Nanobody substitutions against a STAS/SEC14 domain-containing protein

The target is a STAS/SEC14 domain-containing protein from Sphingomonadales: MSAEFSIEADPSRDLIRIRMSGFFTQADLLEFLAARRDAHAELHCGPNQHLTLNDLREMKIQSQEMVDAFRAILADPLYRSRRLAFVVGPTLARTQLMRALDARNARCFEDRWTAEAWLHLESAEAA

The starting nanobody, numbered sequentially along the chain, is: EVQLVESGGGLVQAGGSLRLSCAASGRILSDYFMGWFRQAPGKERTFVARIHRSIGFTYYADSVKGRFTISRDNAKNTVYLQMNSLKPEDTAIYYCAAGYGLIHPDEQDYWGQGTQVTVSS

In silico complex, binder last:
Amino acid sequence: MSAEFSIEADPSRDLIRIRMSGFFTQADLLEFLAARRDAHAELHCGPNQHLTLNDLREMKIQSQEMVDAFRAILADPLYRSRRLAFVVGPTLARTQLMRALDARNARCFEDRWTAEAWLHLESAEAA
Amino acid sequence: EVQLVESGGGLVQAGGSLRLSCAASGRILSDYFMGWFRQAPGKERTFVARIHRSIGFTYYADSVKGRFTISRDNAKNTVYLQMNSLKPEDTAIYYCAAGYGLIHPDEQDYWGQGTQVTVSS
């Protein structure tokens, strides 16, 4: 049950779409960080003006070491998005995730369509 | 521009300890590794120890595992290498390096000038 992930930039929508599954090792996480860097390089917006969708429905419960590493990744101000949506399954990973979402404009959803709709509601929310 | 400055090298007897420091001037990206390579006389520069700046993962060459400990202080933009149980084989110029690559010298973006470590028998 190895880790798999994809990271795609949609520069026309200032959006990074991430999908993650399985159990991450340190090597998997390093590949993820490299892919994140490459995807962000494709964006045209200013720093921290992008949106992020992260689909975690196939993500398994991670070791505490890996949870701590993901917390550090989420806290990195270089890659912090303006809004962050997670698509989560019915696992305990939601609880771990919510504890990591400190002082952020972030929400969890059960389906991808609702998450993307919420991400694009930001302009309406500002109204 | 980024510059890396090593300090803490010197002469020490086998079994002794040294602590190296590498201070960065300028901005190093949060997803870079920082750490040390070393070059013994007549040899190629080889990986010693690395730490990922943001997530803190550490990596060591097999020859130094259990004897060397890398750590970081991101507020001071500095990494440290605690070298214990030193052996004559550890004699080398120790270079600080920063980059995305873990173990390959060619994948490093910044290099320090080096600090000599000499371990006498």

All structures and outcomes here come from computational prediction, and none has been confirmed by experiment.

The first round makes S30→G and D31→S in the binder's CDR1. S30 hydrogen-bonds to target D76, while D31 forms a salt bridge with target R37 and both hydrogen-bonds to and rests against Y79. One would expect this variant to bind far more weakly than the starting design, our baseline. It has no reliable pose, plausibly because two polar anchors disappear together.

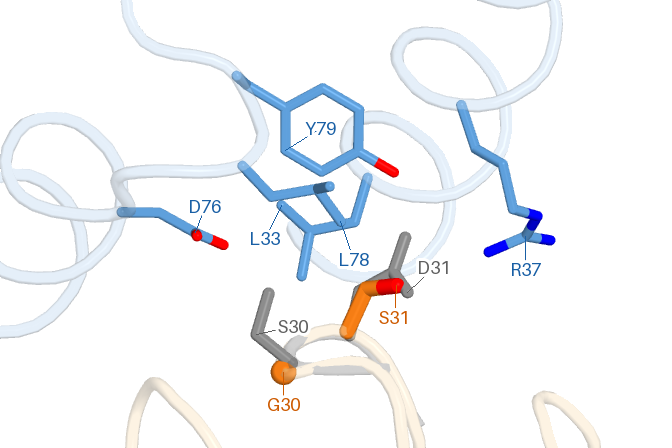
S30→G and D31→S on the baseline pose near target R37, D76 and Y79, with old side chains gray, new ones orange and target residues blue. The close-ups each come from a single predicted structure, whose polar contacts are dashed; the text counts only contacts that most of the models share.

Next come I55→L and Y59→K in CDR2. I55 sits against target L33, A69 and I73; Y59 hydrogen-bonds to Q26 and leans on L30. Introduce both and what you get is essentially no shift in predicted binding. L55 adds target L29, K59 finds no lasting partner, and binder H52 moves from target L33 to L30. Gains and losses may cancel, and the baseline stays.

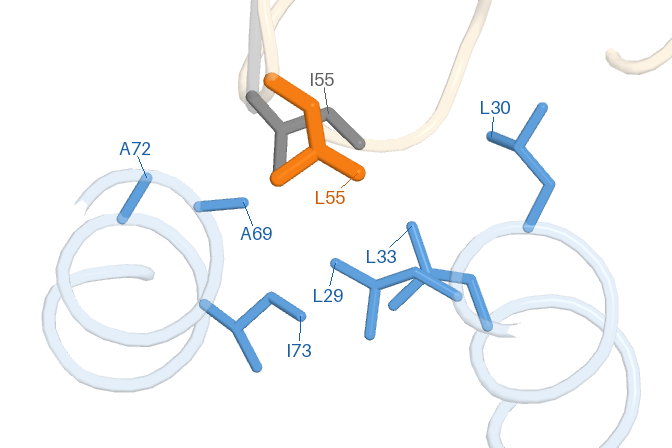
I55→L among target L29, L33, A69 and I73.

Round three pairs D31→L with Y100→W in CDR3, where the tyrosine lies against target R37, the aspartate's salt-bridge partner. Versus the baseline, the pair is predicted to bind much worse. No dependable pose emerges. Leucine cannot balance the arginine's charge and tryptophan may fit poorly, but either could be responsible.

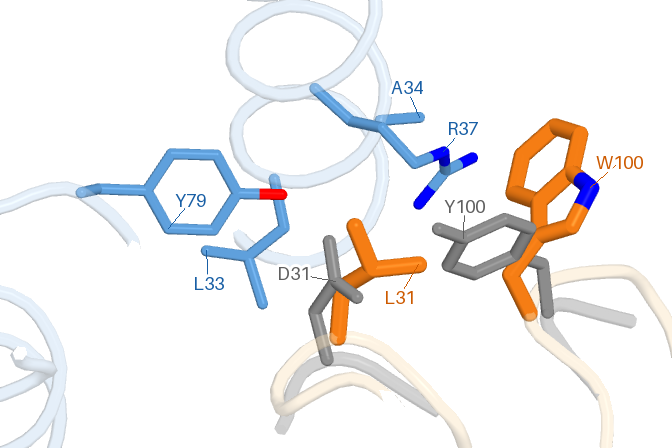
D31→L and Y100→W overlaid on the baseline pose, near target R37 and Y79.

H52→A and Y59→R replace CDR2 rings that touch target L33 and the Q26/L30 pair, respectively. All told, the variant is modelled to bind far more weakly. Its placement is uncertain. Since lysine at 59 was tolerated alongside L55, I suspect a gap left by H52, though the arginine may contribute.

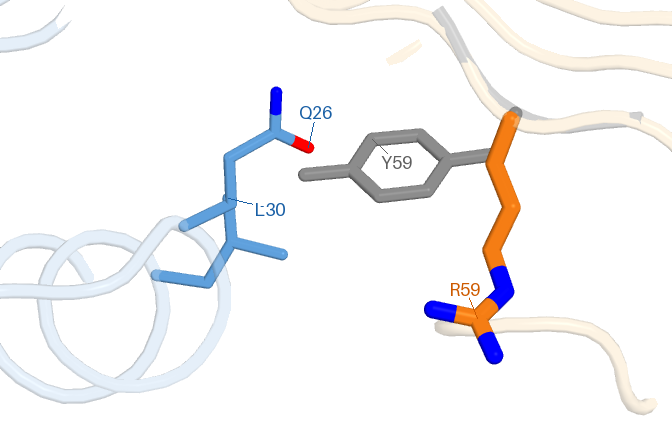
Y59→R on the baseline pose, beside target Q26 and L30.

Round five combines S54→K, at a CDR2 serine grazing target A72 and D76, with Y100→G, at the ring beside R37. Here predicted binding goes down sharply. The pose becomes unreliable. Lysine might have paired with D76, but glycine leaves nothing to cover R37 and may loosen CDR3.

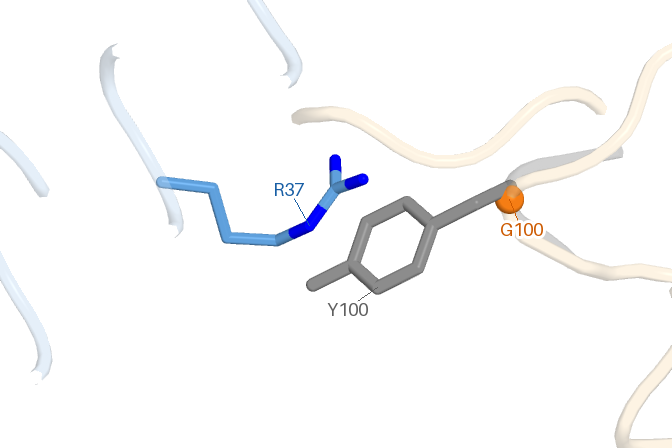
Y100→G placed on the baseline pose, next to target R37.

Then come L29→Y in CDR1 and F57→L in CDR2. Binder L29 only brushes target L78, whereas F57 spans two target helices, touching Q26, L29, M66 and A69. One would expect much weaker binding than the baseline's. The model finds no convincing arrangement; leucine may be too small to bridge the helices, or the tyrosine may disturb CDR1.

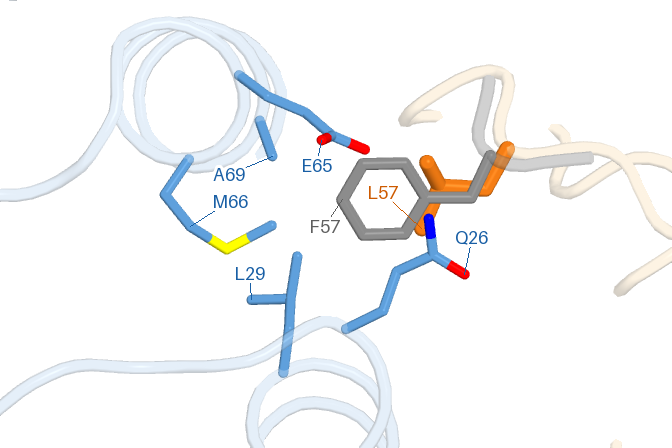
F57→L near target Q26, L29, M66 and A69.

Round seven tries D31→P, at the partner of target R37 and Y79, and T58→S, at a CDR2 residue just reaching Q26. Introduce these and you get a steep decline in predicted binding. There is no trustworthy pose. Proline removes the charge and constrains the backbone, making it the likelier cause, though it is not tested alone.

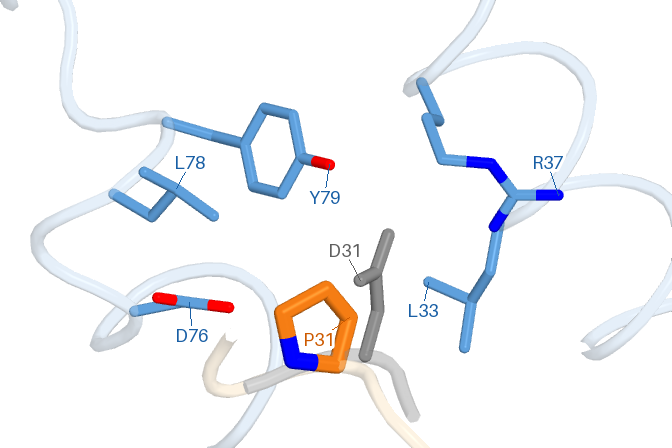
D31→P superimposed on the baseline pose, near target R37, D76 and Y79.

F57→N and Y100→H alter the binder's ring between the helices and its ring against target R37. Versus the baseline, this variant is computed to bind far worse. It does not dock consistently. Asparagine is probably a poor match for the greasy surface around target L29 and M66, and histidine offers R37 a smaller face.

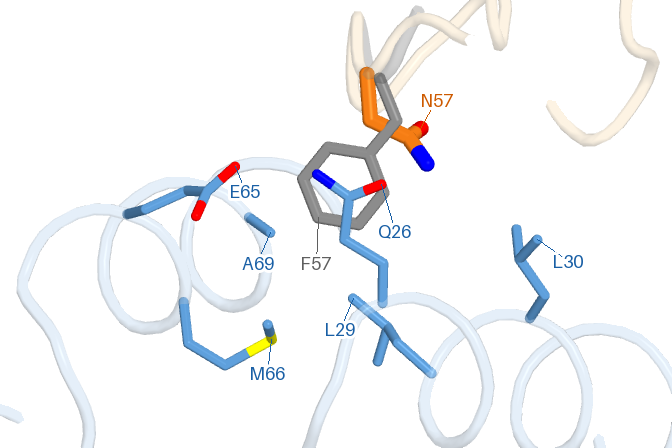
F57→N on the baseline pose, among target Q26, L29, M66 and A69.

Round nine makes F33→Y, at the CDR1 ring resting on target L30, together with Y100→K beside R37. All told, the variant is predicted to bind much more weakly. No pose can be trusted. The lysine could repel R37, and the added hydroxyl may sit badly by a leucine.

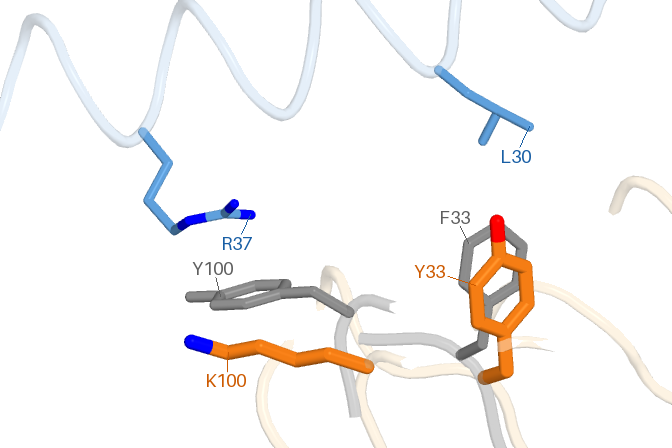
F33→Y and Y100→K with target L30 and R37.

I55→V and Y59→S shorten the side chains facing target L33, A69 and I73 and target Q26 and L30, respectively. With this pair, predicted binding goes up. V55 keeps the isoleucine's partners, S59 has no stable contact, and binder F57 now reaches target L30. The smaller valine may let CDR2 settle more comfortably. This becomes the baseline.

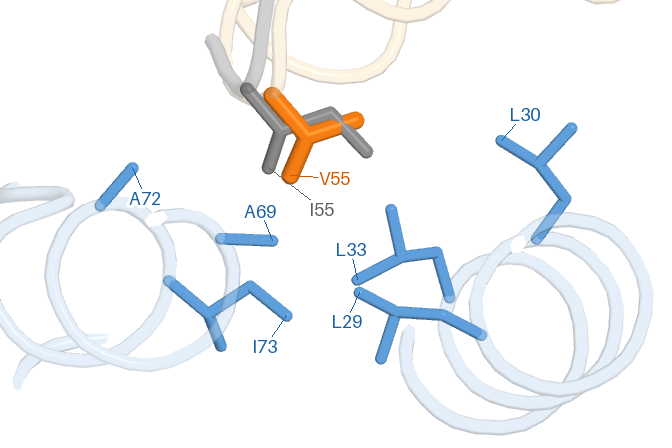
I55→V facing target L33, A69 and I73.

Round eleven makes S59→Y alone, at a serine that holds nothing on the target. One would expect this variant to bind more tightly than the baseline. The tyrosine recovers its hydrogen bond to target Q26, the likely source of the gain, while V55 loses touch with L33. We keep it. Only I55→V now separates the baseline from the start, so the valine is a predicted improvement in its own right.

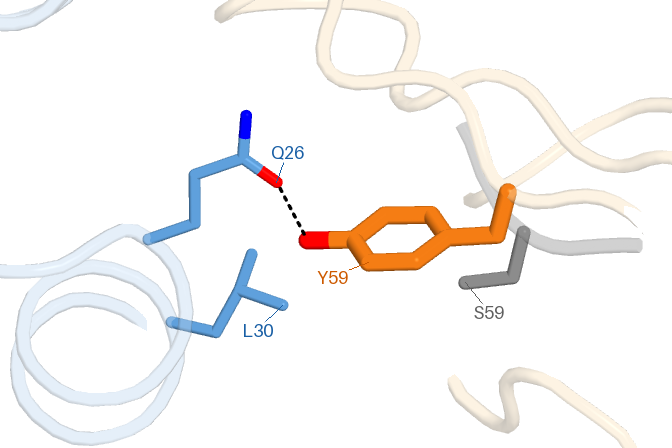
S59→Y beside target Q26 and L30.

Next are S30→R and S54→L, at the serine hydrogen-bonded to target D76 and the one grazing A72 and D76. Introduce both and what you get is an improvement in predicted binding. L54 packs against target L33, I73 and D76, whereas R30 only skims D76 and binder D31 loses Y79. New hydrophobic burial by the leucine seems the better explanation, though it is not isolated. Both are carried forward.

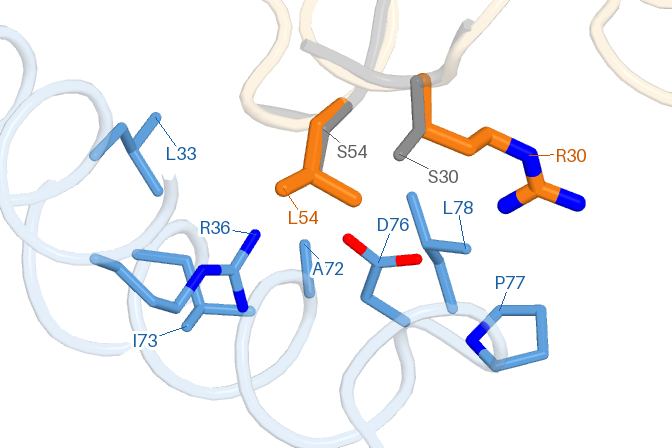
S30→R and S54→L near target L33, A72, I73 and D76.

Round thirteen takes F33→Y alone, at the ring on target L30. Versus the baseline, it is predicted to bind worse. The tyrosine scarcely reaches L30, suggesting that this nonpolar contact accommodates a hydroxyl poorly. The milder loss hints that Y100→K also mattered in round nine, although the baseline has since changed.

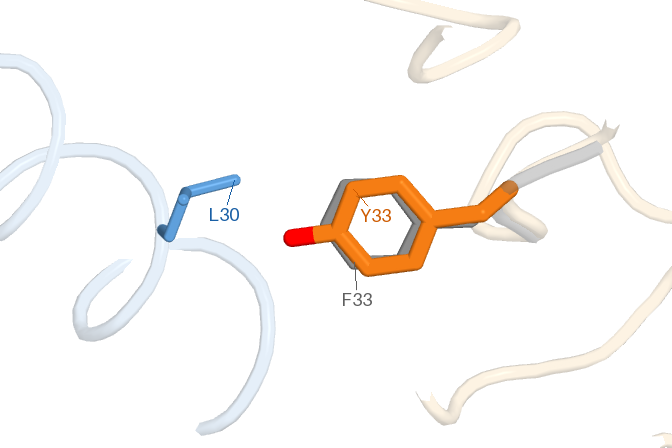
F33→Y next to target L30.

H52→M and Y100→D replace the histidine, by now resting on target L30, and the tyrosine against R37. All told, the variant is modelled to bind far more weakly. Its pose is unresolved. An opposite charge near R37 does not rescue this pair, perhaps because ring shape matters at one or both positions.

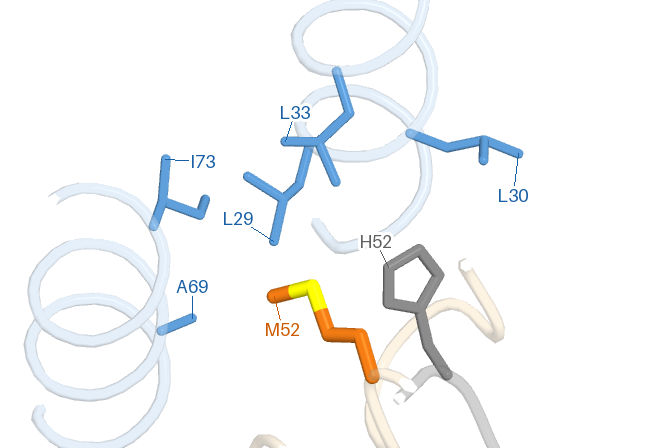
H52→M near target L29, L30 and L33.

Round fifteen makes R30→S, at the arginine skimming target D76, and I103→R, at a CDR3 residue with no persistent target contact. Predicted binding goes up. S30 regains its hydrogen bond to D76, and binder Y59 again touches target L30. The short hydroxyl seems better placed than the long arginine; R103 stays clear of the target, so contacts cannot explain any part it plays. Both join the baseline.

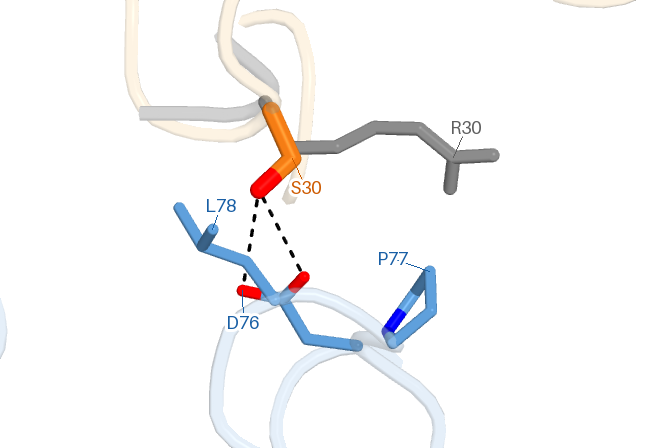
R30→S beside target D76, P77 and L78.

F33→L and L54→F exchange side-chain types at the binder's contact with target L30 and its contact, now, with A72, I73 and D76. One would expect far weaker binding than the baseline's. No credible pose remains. Leucine may fall short of L30, phenylalanine may crowd the end of the helix, or both.

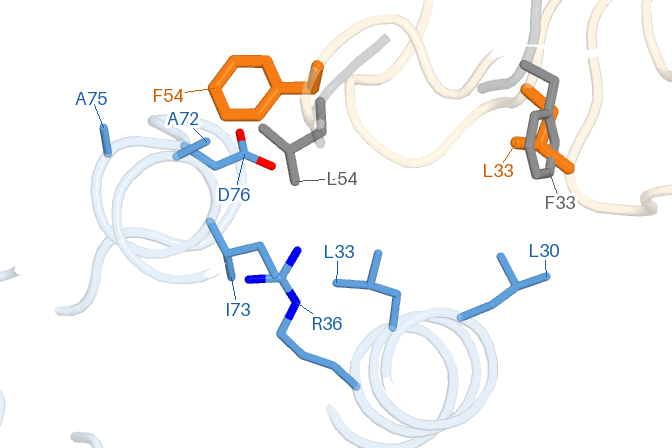
F33→L and L54→F with target L30, A72, I73 and D76.

Round seventeen makes F57→I alone, where the ring now touches target Q26, L29, L30, E65, M66 and A69. Introduce it and you get a large decline in predicted binding. I57 retains only Q26 and L30, and binder Y59 loses its hydrogen bond, although V55 picks up target L29 and L33. A broad ring seems necessary to span both helices, consistent with the leucine and asparagine variants.

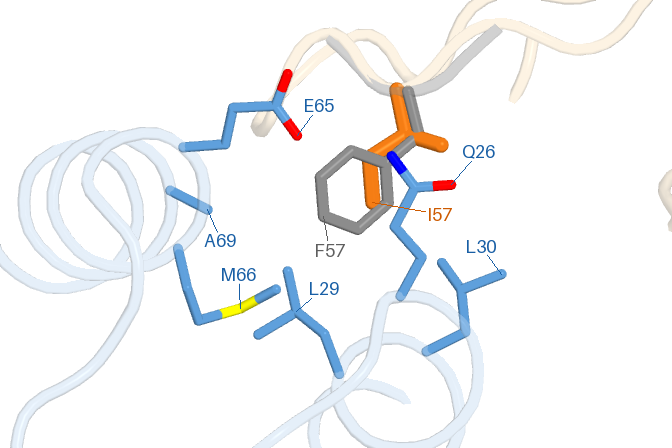
F57→I among target Q26, L29, L30, E65, M66 and A69.

The best design comes from round fifteen and carries S54→L, I55→V and I103→R. It has a confidently modelled interface and is predicted to bind far better than the start: EVQLVESGGGLVQAGGSLRLSCAASGRILSDYFMGWFRQAPGKERTFVARIHRLVGFTYYADSVKGRFTISRDNAKNTVYLQMNSLKPEDTAIYYCAAGYGLRHPDEQDYWGQGTQVTVSS

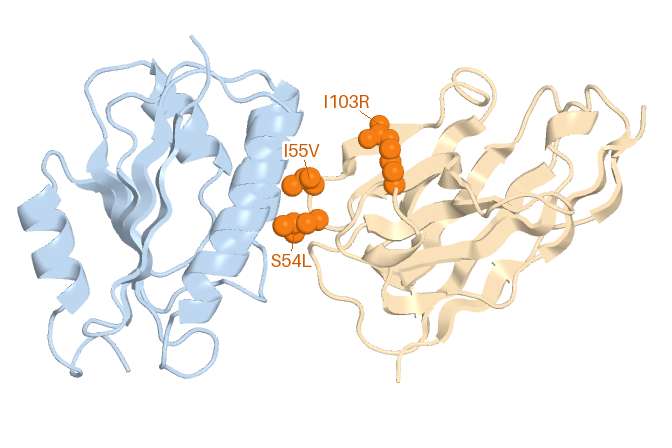
The whole final complex, with the target pale blue, the binder pale orange and side chains that differ from the start as orange spheres.

For this target, the predictions favor a hydrophobic CDR2 laid across two helices: phenylalanine at binder 57 bridging them, a compact valine at 55 against target A69 and I73, and probably leucine at 54 against A72, I73 and D76. Target L30 is covered by binder F33, H52, F57 and Y59. Around this core, the preferred polar contacts are binder Y59 to target Q26, S30 to D76 and D31 to R37, with binder Y100 also lying against R37.

The predictions argue most directly against a smaller, nonaromatic side chain at binder 57, a hydroxyl on the ring at 33, and serine in place of Y59. Replacing D31, H52 or Y100 also looks risky: every such variant fares far worse in prediction, though each carries a second substitution that may share the blame.